A site built from helices rich in alanine and other small residues poses a chemical problem: a binder must gain its grip from a largely nonpolar surface while also accommodating several lysines. The target here is the antibiotic biosynthesis monooxygenase of Marinicaulis, and the binder is a helical miniprotein of 93 residues. All structures and outcomes below come from a structural model, so they are plausible predictions that no measurement has checked.

Target sequence: MIVVSGRIVVKEGALKKLRPVMQAMLAASRAEPGCIEYHYGPDLSDPDAFLVLEKWESWETLEAHFEKPHLKAWRAALAGAGLVSRTMWAADERELKEV

Starting binder: HESRERLDEIEELAFMIAFKLMILINQPEIDEEMVEEILSELEELEELYEEFMEEEEDDFDEEKKEEAEDIGRMIKDLREILEEYIEEKKKQQ

Modelled complex:
């Protein structure tokens, strides 16, 4: 199982304009083959930042996600909103423990 | 005026088109009526942006120039994405 986590910061006030596109991106990604979970969450420390959590069945399903047209449209909208920073990591998690 | 207001209106239209494009792309079958709607709106957006830049670019401060350039790149990307979508759907017919 592949876990993706990240944090994205946009220009002040830009998240309001992005929110409908963010909701469409969540719906589209959750419908992809191999998508187990896909979430955007507020960062309580910064109103212009949001957190990303994704779970994919395999590297192959995550790599197919990178080629989706809706991801390209999302990246275009994110850039147009004013991207300040984007930090994204992925790891192959072979053992999960409830904590 | 109004230079800020024009840029805001261009931004609003760009994000609306991005939203519609994401809806279009994720429908199980091509919605040709929606394709024509988005094409028409994108053409309008491109004209508004070009006129705005031609008329007001010389008066931009650095922040507004950067915002306008970000939106310009978004507009180009949205057109490319739509055209690729249309081309891919023709191949599947």
């Amino acid at each position: 199982m592949i876990v993706v986590s990240g944090r994205i910061v946009v220009k002040e006030g830009a998240l309001k304009k992005l929110r409908p596109v963010m909701q469409a991106m969540l719906a589209a990604s959750r419908a992809e083959p191999g998508c187990i979970e896909y979430h955007y969450g507020p960062d309580l420390s910064d109103p212009d930042a949001f957190l990303v959590l994704e779970k994919w069945e395999s590297w192959e399903t995550l790599e197919a996600h990178f080629e989706k047209p809706h991801l390209k449209a999302w990246r275009a909208a994110l850039a147009g909103a004013g991207l300040v920073s984007r930090t994204m990591w992925a790891a192959d998690e072979r053992e999960l423990k409830e904590v | 005026h109004e230079s800020r207001e024009r840029l805001d209106e261009i931004e609003e239209l760009a994000f609306m088109i991005a939203f519609k494009l994401m809806i279009l792309i994720n429908q199980p079958e091509i919605d040709e009526e929606m394709v024509e709607e988005i094409l028409s709106e994108l053409e309008e957006l491109e004209e508004l942006y070009e006129e705005f830049m031609e008329e007001e670019e010389d008066d931009f401060d650095e922040e507004k120039k950067e915002e306008a350039e970000d939106i310009g790149r978004m507009i180009k990307d949205l057109r490319e994405i739509l055209e690729e979508y249309i081309e891919e759907k023709k191949k599947q017919q």

The binder meets the target with helices 1 and 3. Each design is compared with its parent, the best design so far, and residues belong to the binder unless marked as the target's.

The first design has aspartate in place of Glu11, leucine in place of Asp77 and valine in place of Leu78. Glu11 pairs with target Lys17, while Asp77 rests on target Ala76 and Leu78 grazes it. The combination is predicted to be neutral, and the parent stays. Asp11 keeps the salt bridge, and the other two positions keep their partner.

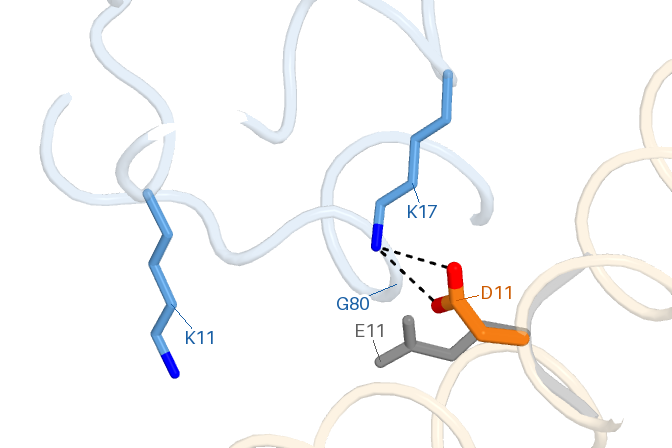
Aspartate (orange) in place of Glu11 (gray), with target Lys11, Lys17 and Gly80 in blue. In every panel, a dashed line is a polar contact in that particular model; the description keeps to bonds found in a majority of the models.

Next comes tyrosine in place of Met22, which reaches from helix 1 to target Val21, Ala24, Met25, His70 and Ala73. Computed binding goes down sharply, and the model finds no reliable placement. A rigid ring probably cannot fit where flexible methionine does.

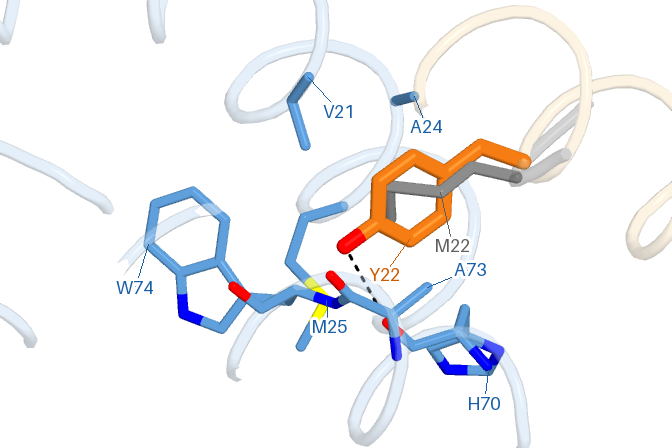
Tyrosine in place of Met22, among target Val21, Ala24, Met25, His70, Ala73 and Trp74.

Leucine in place of Asp77, on helix 3 against target Ala76, is now tested alone. It is predicted to be beneficial, and this design becomes the parent. The contact persists, and a hydrocarbon likely suits alanine's methyl group better than a carboxylate that must shed water. Its earlier companions apparently masked the gain.

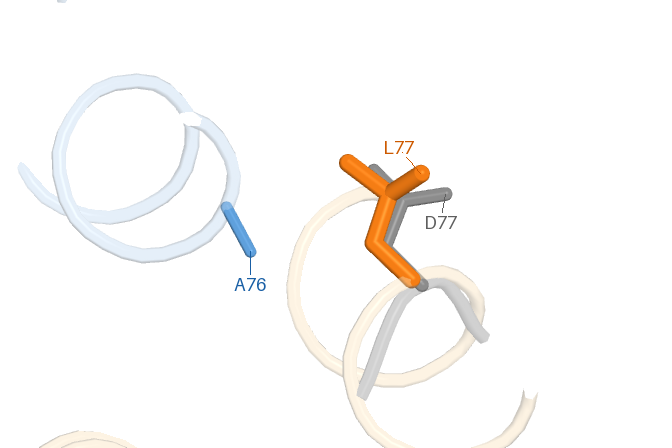
Leucine in place of Asp77, beside target Ala76.

Isoleucine in place of Met22, whose contacts now include target Trp74, comes with leucine in place of Ile30, a loop residue off the interface. Computed binding is about level, and neither is kept. Ile22 loses target Val21 and Trp74 but holds the rest, suggesting that another aliphatic chain can serve here.

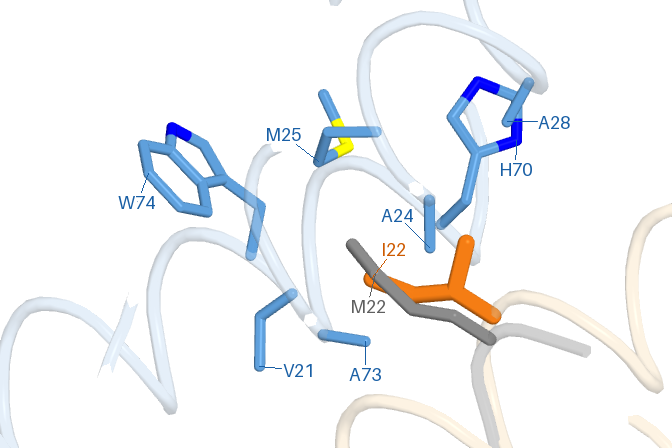
Isoleucine in place of Met22, with target Val21, Ala24, Met25, His70, Ala73 and Trp74.

Another design puts leucine in place of both Phe15 and Ile81, and aspartate in place of Glu67. Phe15, on helix 1, covers target Lys17, Leu18, Ala77, Gly80 and Ala81; Ile81 meets target Lys72 and Ala73; Glu67 brushes target Lys11. The result is inferior by the score. Asp67 gains a salt bridge, but Leu15 reaches only target Lys17 and Ala77, and that reduced coverage may be the cost.

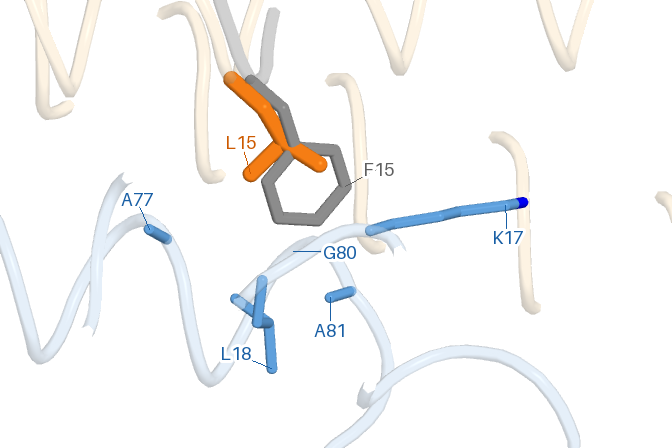
Leucine in place of Phe15, with target Lys17, Leu18, Ala77, Gly80 and Ala81.

Consider serine in place of Asp70, which pairs with target Lys11 and lies on target Gly80, together with tryptophan in place of Leu78, near target Ala76. The pair is predicted to be strongly deleterious, leaving no trustworthy complex. Crowding by the indole is possible, but the two effects cannot be separated.

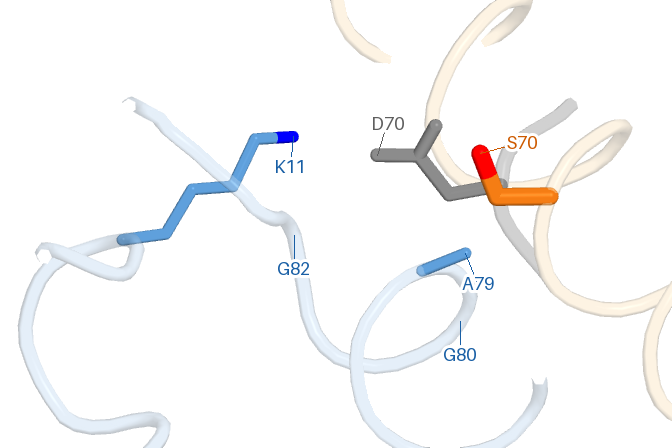
Serine in place of Asp70, near target Lys11, Ala79, Gly80 and Gly82.

Now take leucine in place of Ile25, glycine in place of Arg73 and phenylalanine in place of Met74. Ile25 touches target Pro69, Arg73 has no steady partner, and Met74 spans target Ala76, Ala77 and Gly80. This design is far inferior by the score. Leu25 and Phe74 retain those contacts, but Phe15 and Asp70 leave target Gly80. The ring may displace its neighbours, or glycine may weaken helix 3.

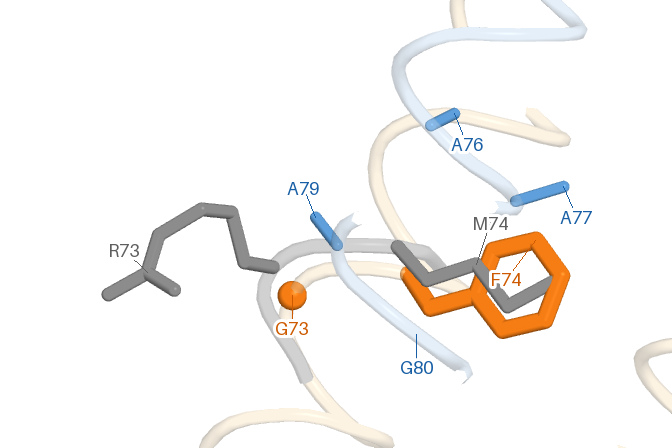
Phenylalanine in place of Met74 and glycine in place of Arg73, with target Ala76, Ala77, Ala79 and Gly80.

Serine in place of Met74 changes only the residue over that alanine and glycine patch. Computed binding goes down steeply, with no dependable docking. Such small target residues probably need a long nonpolar side chain to cover them.

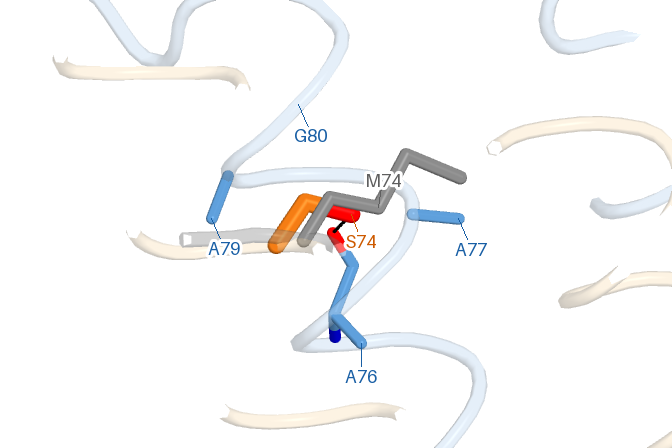
Serine in place of Met74, facing target Ala76, Ala77, Ala79 and Gly80.

Aspartate in place of Glu11, the partner of target Lys17, returns with glycine in place of Ala18 and asparagine in place of Glu67. Ala18 skims target Val21 and Ala77, and Glu67 skims target Lys11. The set is predicted to be highly deleterious. The salt bridge survives and Asn67 hydrogen-bonds to target Lys11, but Gly18 loses contact and may loosen helix 1.

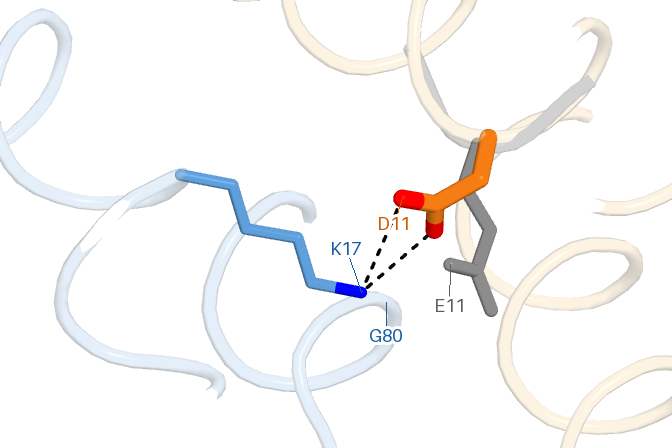
Aspartate in place of Glu11, with target Lys17 and Gly80.

Proline in place of Phe19, which lies on target Pro20 and Ala24, accompanies aspartate in place of Glu66, which pairs with target Lys11. The predicted effect is neutral, so the parent stands. Pro19 meets target Pro20 and Val21, and the salt bridge lapses. Proline usually strains a helix, and the contacts do not explain this tolerance.

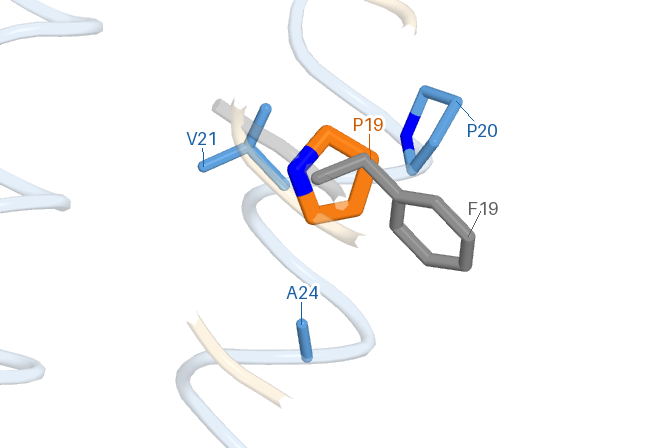
Proline in place of Phe19, beside target Pro20, Val21 and Ala24.

The next design has tyrosine in place of Phe15, alanine in place of Phe19 and leucine in place of Met74, residues that together cover nonpolar surface including target Leu18, Ala24 and Gly80. Computed binding goes down. Tyr15 hydrogen-bonds to the backbone of target Ala77 and Ala81, but Ala19 loses target Ala24, and both Tyr15 and Leu74 lose target Gly80. New polar contacts seem not to repay the lost packing.

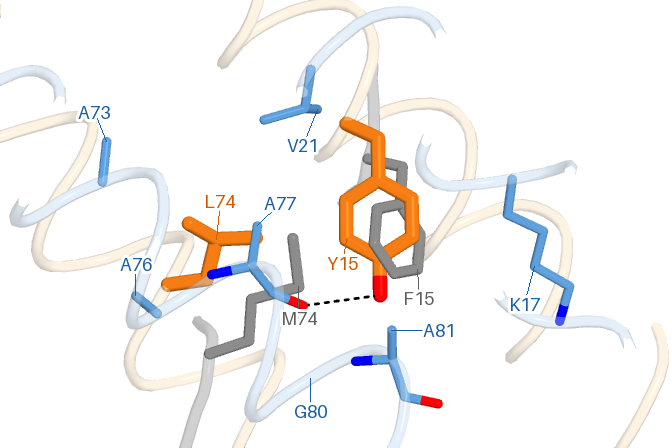
Tyrosine in place of Phe15 and leucine in place of Met74, with target Lys17, Val21, Ala76, Ala77, Gly80 and Ala81.

Serine in place of Ile25, asparagine in place of Asp70 and threonine in place of Ile81 come together. Ile25 touches target Pro69, Asp70 target Lys11 and Gly80, and Ile81 target Lys72 and Ala73. The design is superior by the score and becomes the parent. Ser25, Thr81 and Tyr85 gather on target Pro69, Leu78 settles against target Ala76, and Glu67 takes over target Lys11, although Asn26 releases target His70. Smaller side chains may let helix 3 sit closer, but no single replacement can be credited.

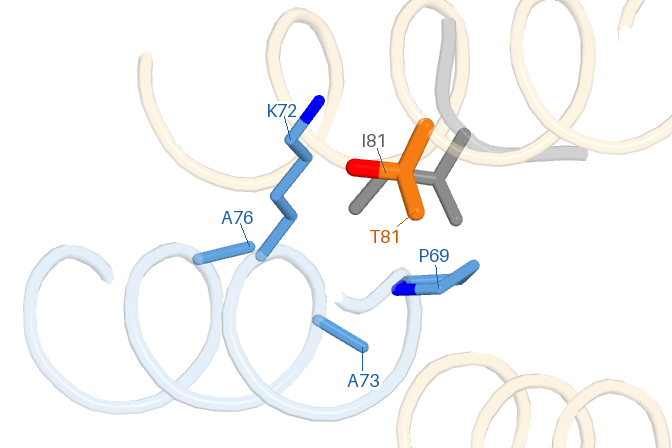
Threonine in place of Ile81, with target Pro69, Lys72, Ala73 and Ala76.

Threonine in place of Phe15 alters the residue stretching from target Lys17 and Leu18 across to target Ala81. It is predicted to be severely deleterious. Thr15 only grazes target Lys17 and Val21, which suggests that bridging these helices takes a large side chain.

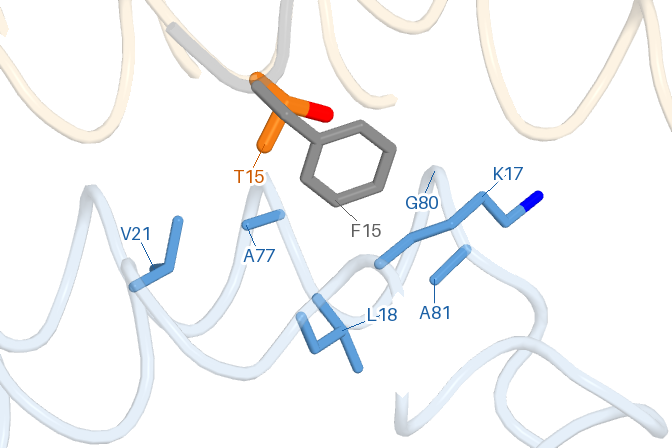
Threonine in place of Phe15, with target Lys17, Leu18, Val21, Ala77, Gly80 and Ala81.

Alanine in place of Val35 changes a helix 2 residue with no lasting target contact. Computed binding is essentially unchanged, and the replacement is dropped. Ala35 also stays off the interface, which likely explains the indifference.

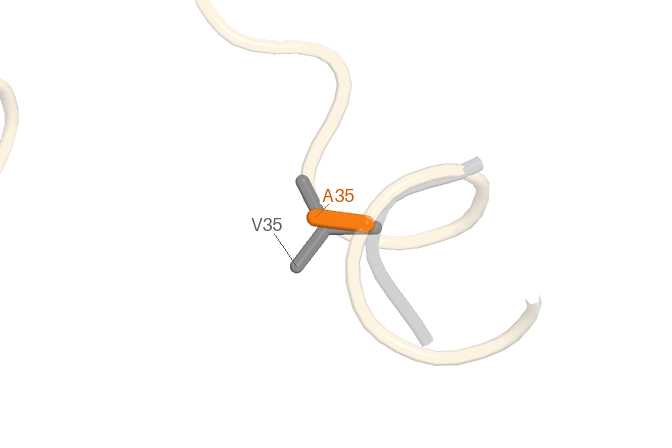
Alanine in place of Val35, with no target residue near enough to show.

Tyrosine in place of Phe15 returns, with serine in place of Ala18 and tryptophan in place of Leu21. Beside the broad Phe15 patch, Ala18 lightly meets target Val21, Ala73 and Ala77, and Leu21 rests on target Ala73. The design is markedly inferior by the score. Tyr15 hydrogen-bonds to the backbone of target Ala81 but packs only against target Lys17 and Leu18, while Met22 and Met74 lose some contact. Added bulk and buried hydroxyls may disturb the fit.

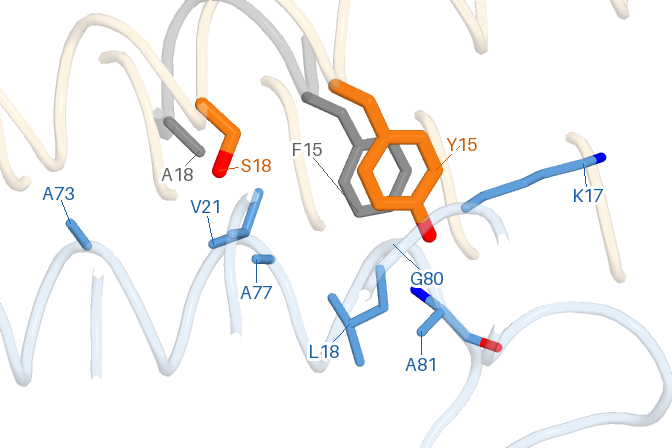
Tyrosine in place of Phe15 and serine in place of Ala18, with target Lys17, Leu18, Val21, Ala73, Ala77 and Ala81.

Tyrosine in place of Phe19, over target Pro20 and Ala24, is combined with leucine in place of Glu67, the partner of target Lys11. Computed binding goes down. Tyr19 keeps the ring's contacts whereas Leu67 makes none, so the missing salt bridge is a plausible cause.

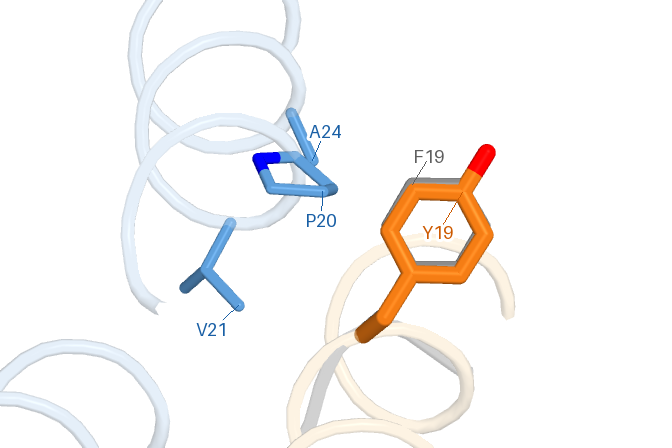
Tyrosine in place of Phe19, beside target Pro20, Val21 and Ala24.

Aspartate in place of Glu63, which just reaches target Lys11, joins glycine in place of Met74, over target Ala76, Ala77 and Gly80. The pair is predicted to be deleterious. Asp63 loses touch, and Gly74 leaves its patch almost bare, the likelier cause. Why serine at position 74 fares worse, in an earlier parent, is unclear.

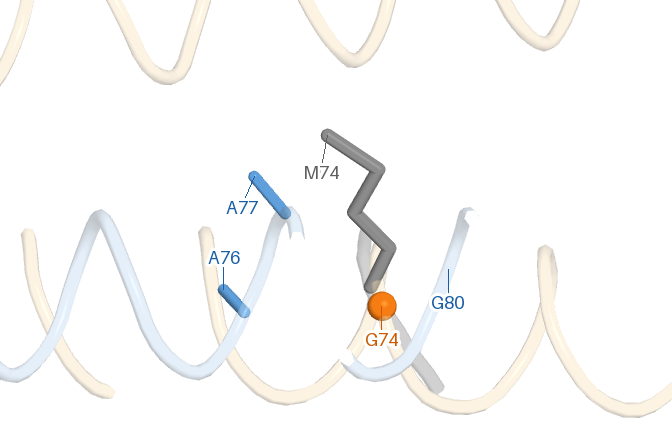
Glycine in place of Met74, facing target Ala76, Ala77 and Gly80.

Glycine in place of Ala18 and aspartate in place of Glu63, both at light contacts, come with histidine in place of Asn26, which lies against target Ala28. Computed binding goes far down, and no credible arrangement emerges. Both designs containing Gly18 fare badly, hinting at a weakened helix, though neither isolates it.

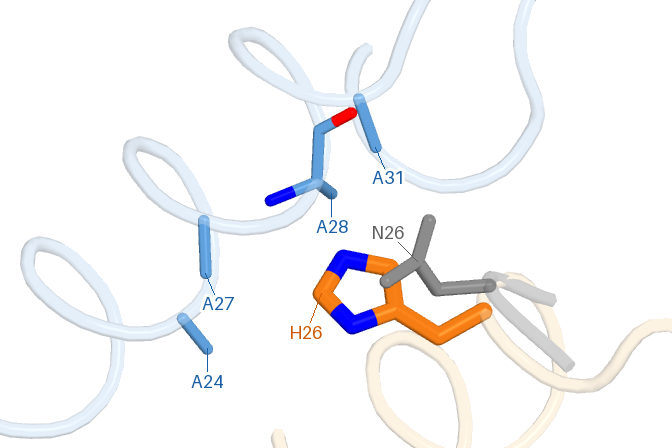
Histidine in place of Asn26, near target Ala24, Ala27, Ala28 and Ala31.

Valine in place of Phe19, on target Pro20 and Ala24, is paired with histidine in place of Tyr49, off the interface on helix 2. This is predicted to be beneficial, and both are kept. Val19 holds its partners, and it and Phe15 now also pack against target Val21. A compact branched chain may fit more snugly, although His49, still without target contact, could contribute indirectly.

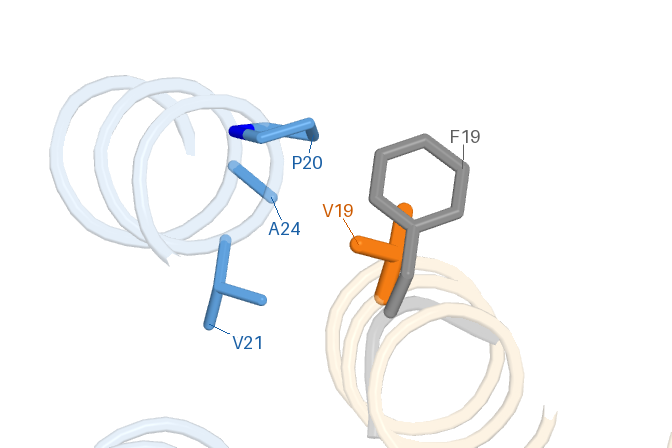
Valine in place of Phe19, beside target Pro20, Val21 and Ala24.

That design is the best overall and far superior to the start by the score, with a confidently predicted interface. It carries Val19, Ser25, His49, Asn70, Leu77 and Thr81.

Final binder: HESRERLDEIEELAFMIAVKLMILSNQPEIDEEMVEEILSELEELEELHEEFMEEEEDDFDEEKKEEAENIGRMIKLLRETLEEYIEEKKKQQ

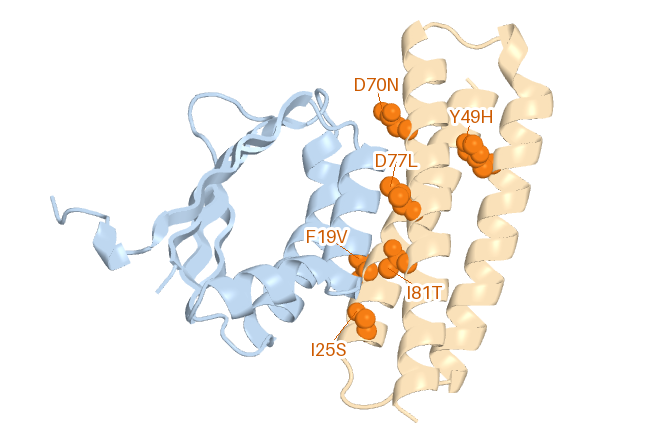
The final complex, with the target pale blue, the binder pale orange and side chains that differ from the start as orange spheres.

The predictions favor a nonpolar centre: phenylalanine at binder position 15 bridging target Leu18 and Ala81, methionine or isoleucine at 22 against target Met25 and His70, methionine at 74 over target Ala77 and Gly80, and leucine at 77 on target Ala76. Around it they favor compact residues at 19, 25 and 81, on evidence from combined replacements, and they retain acidic partners for target Lys11, Lys17 and Lys72. They disfavor shrinking 15 or 74 and placing tyrosine at 22, and, less certainly, putting glycine in the contacting helices or trading nonpolar coverage for hydrogen bonds.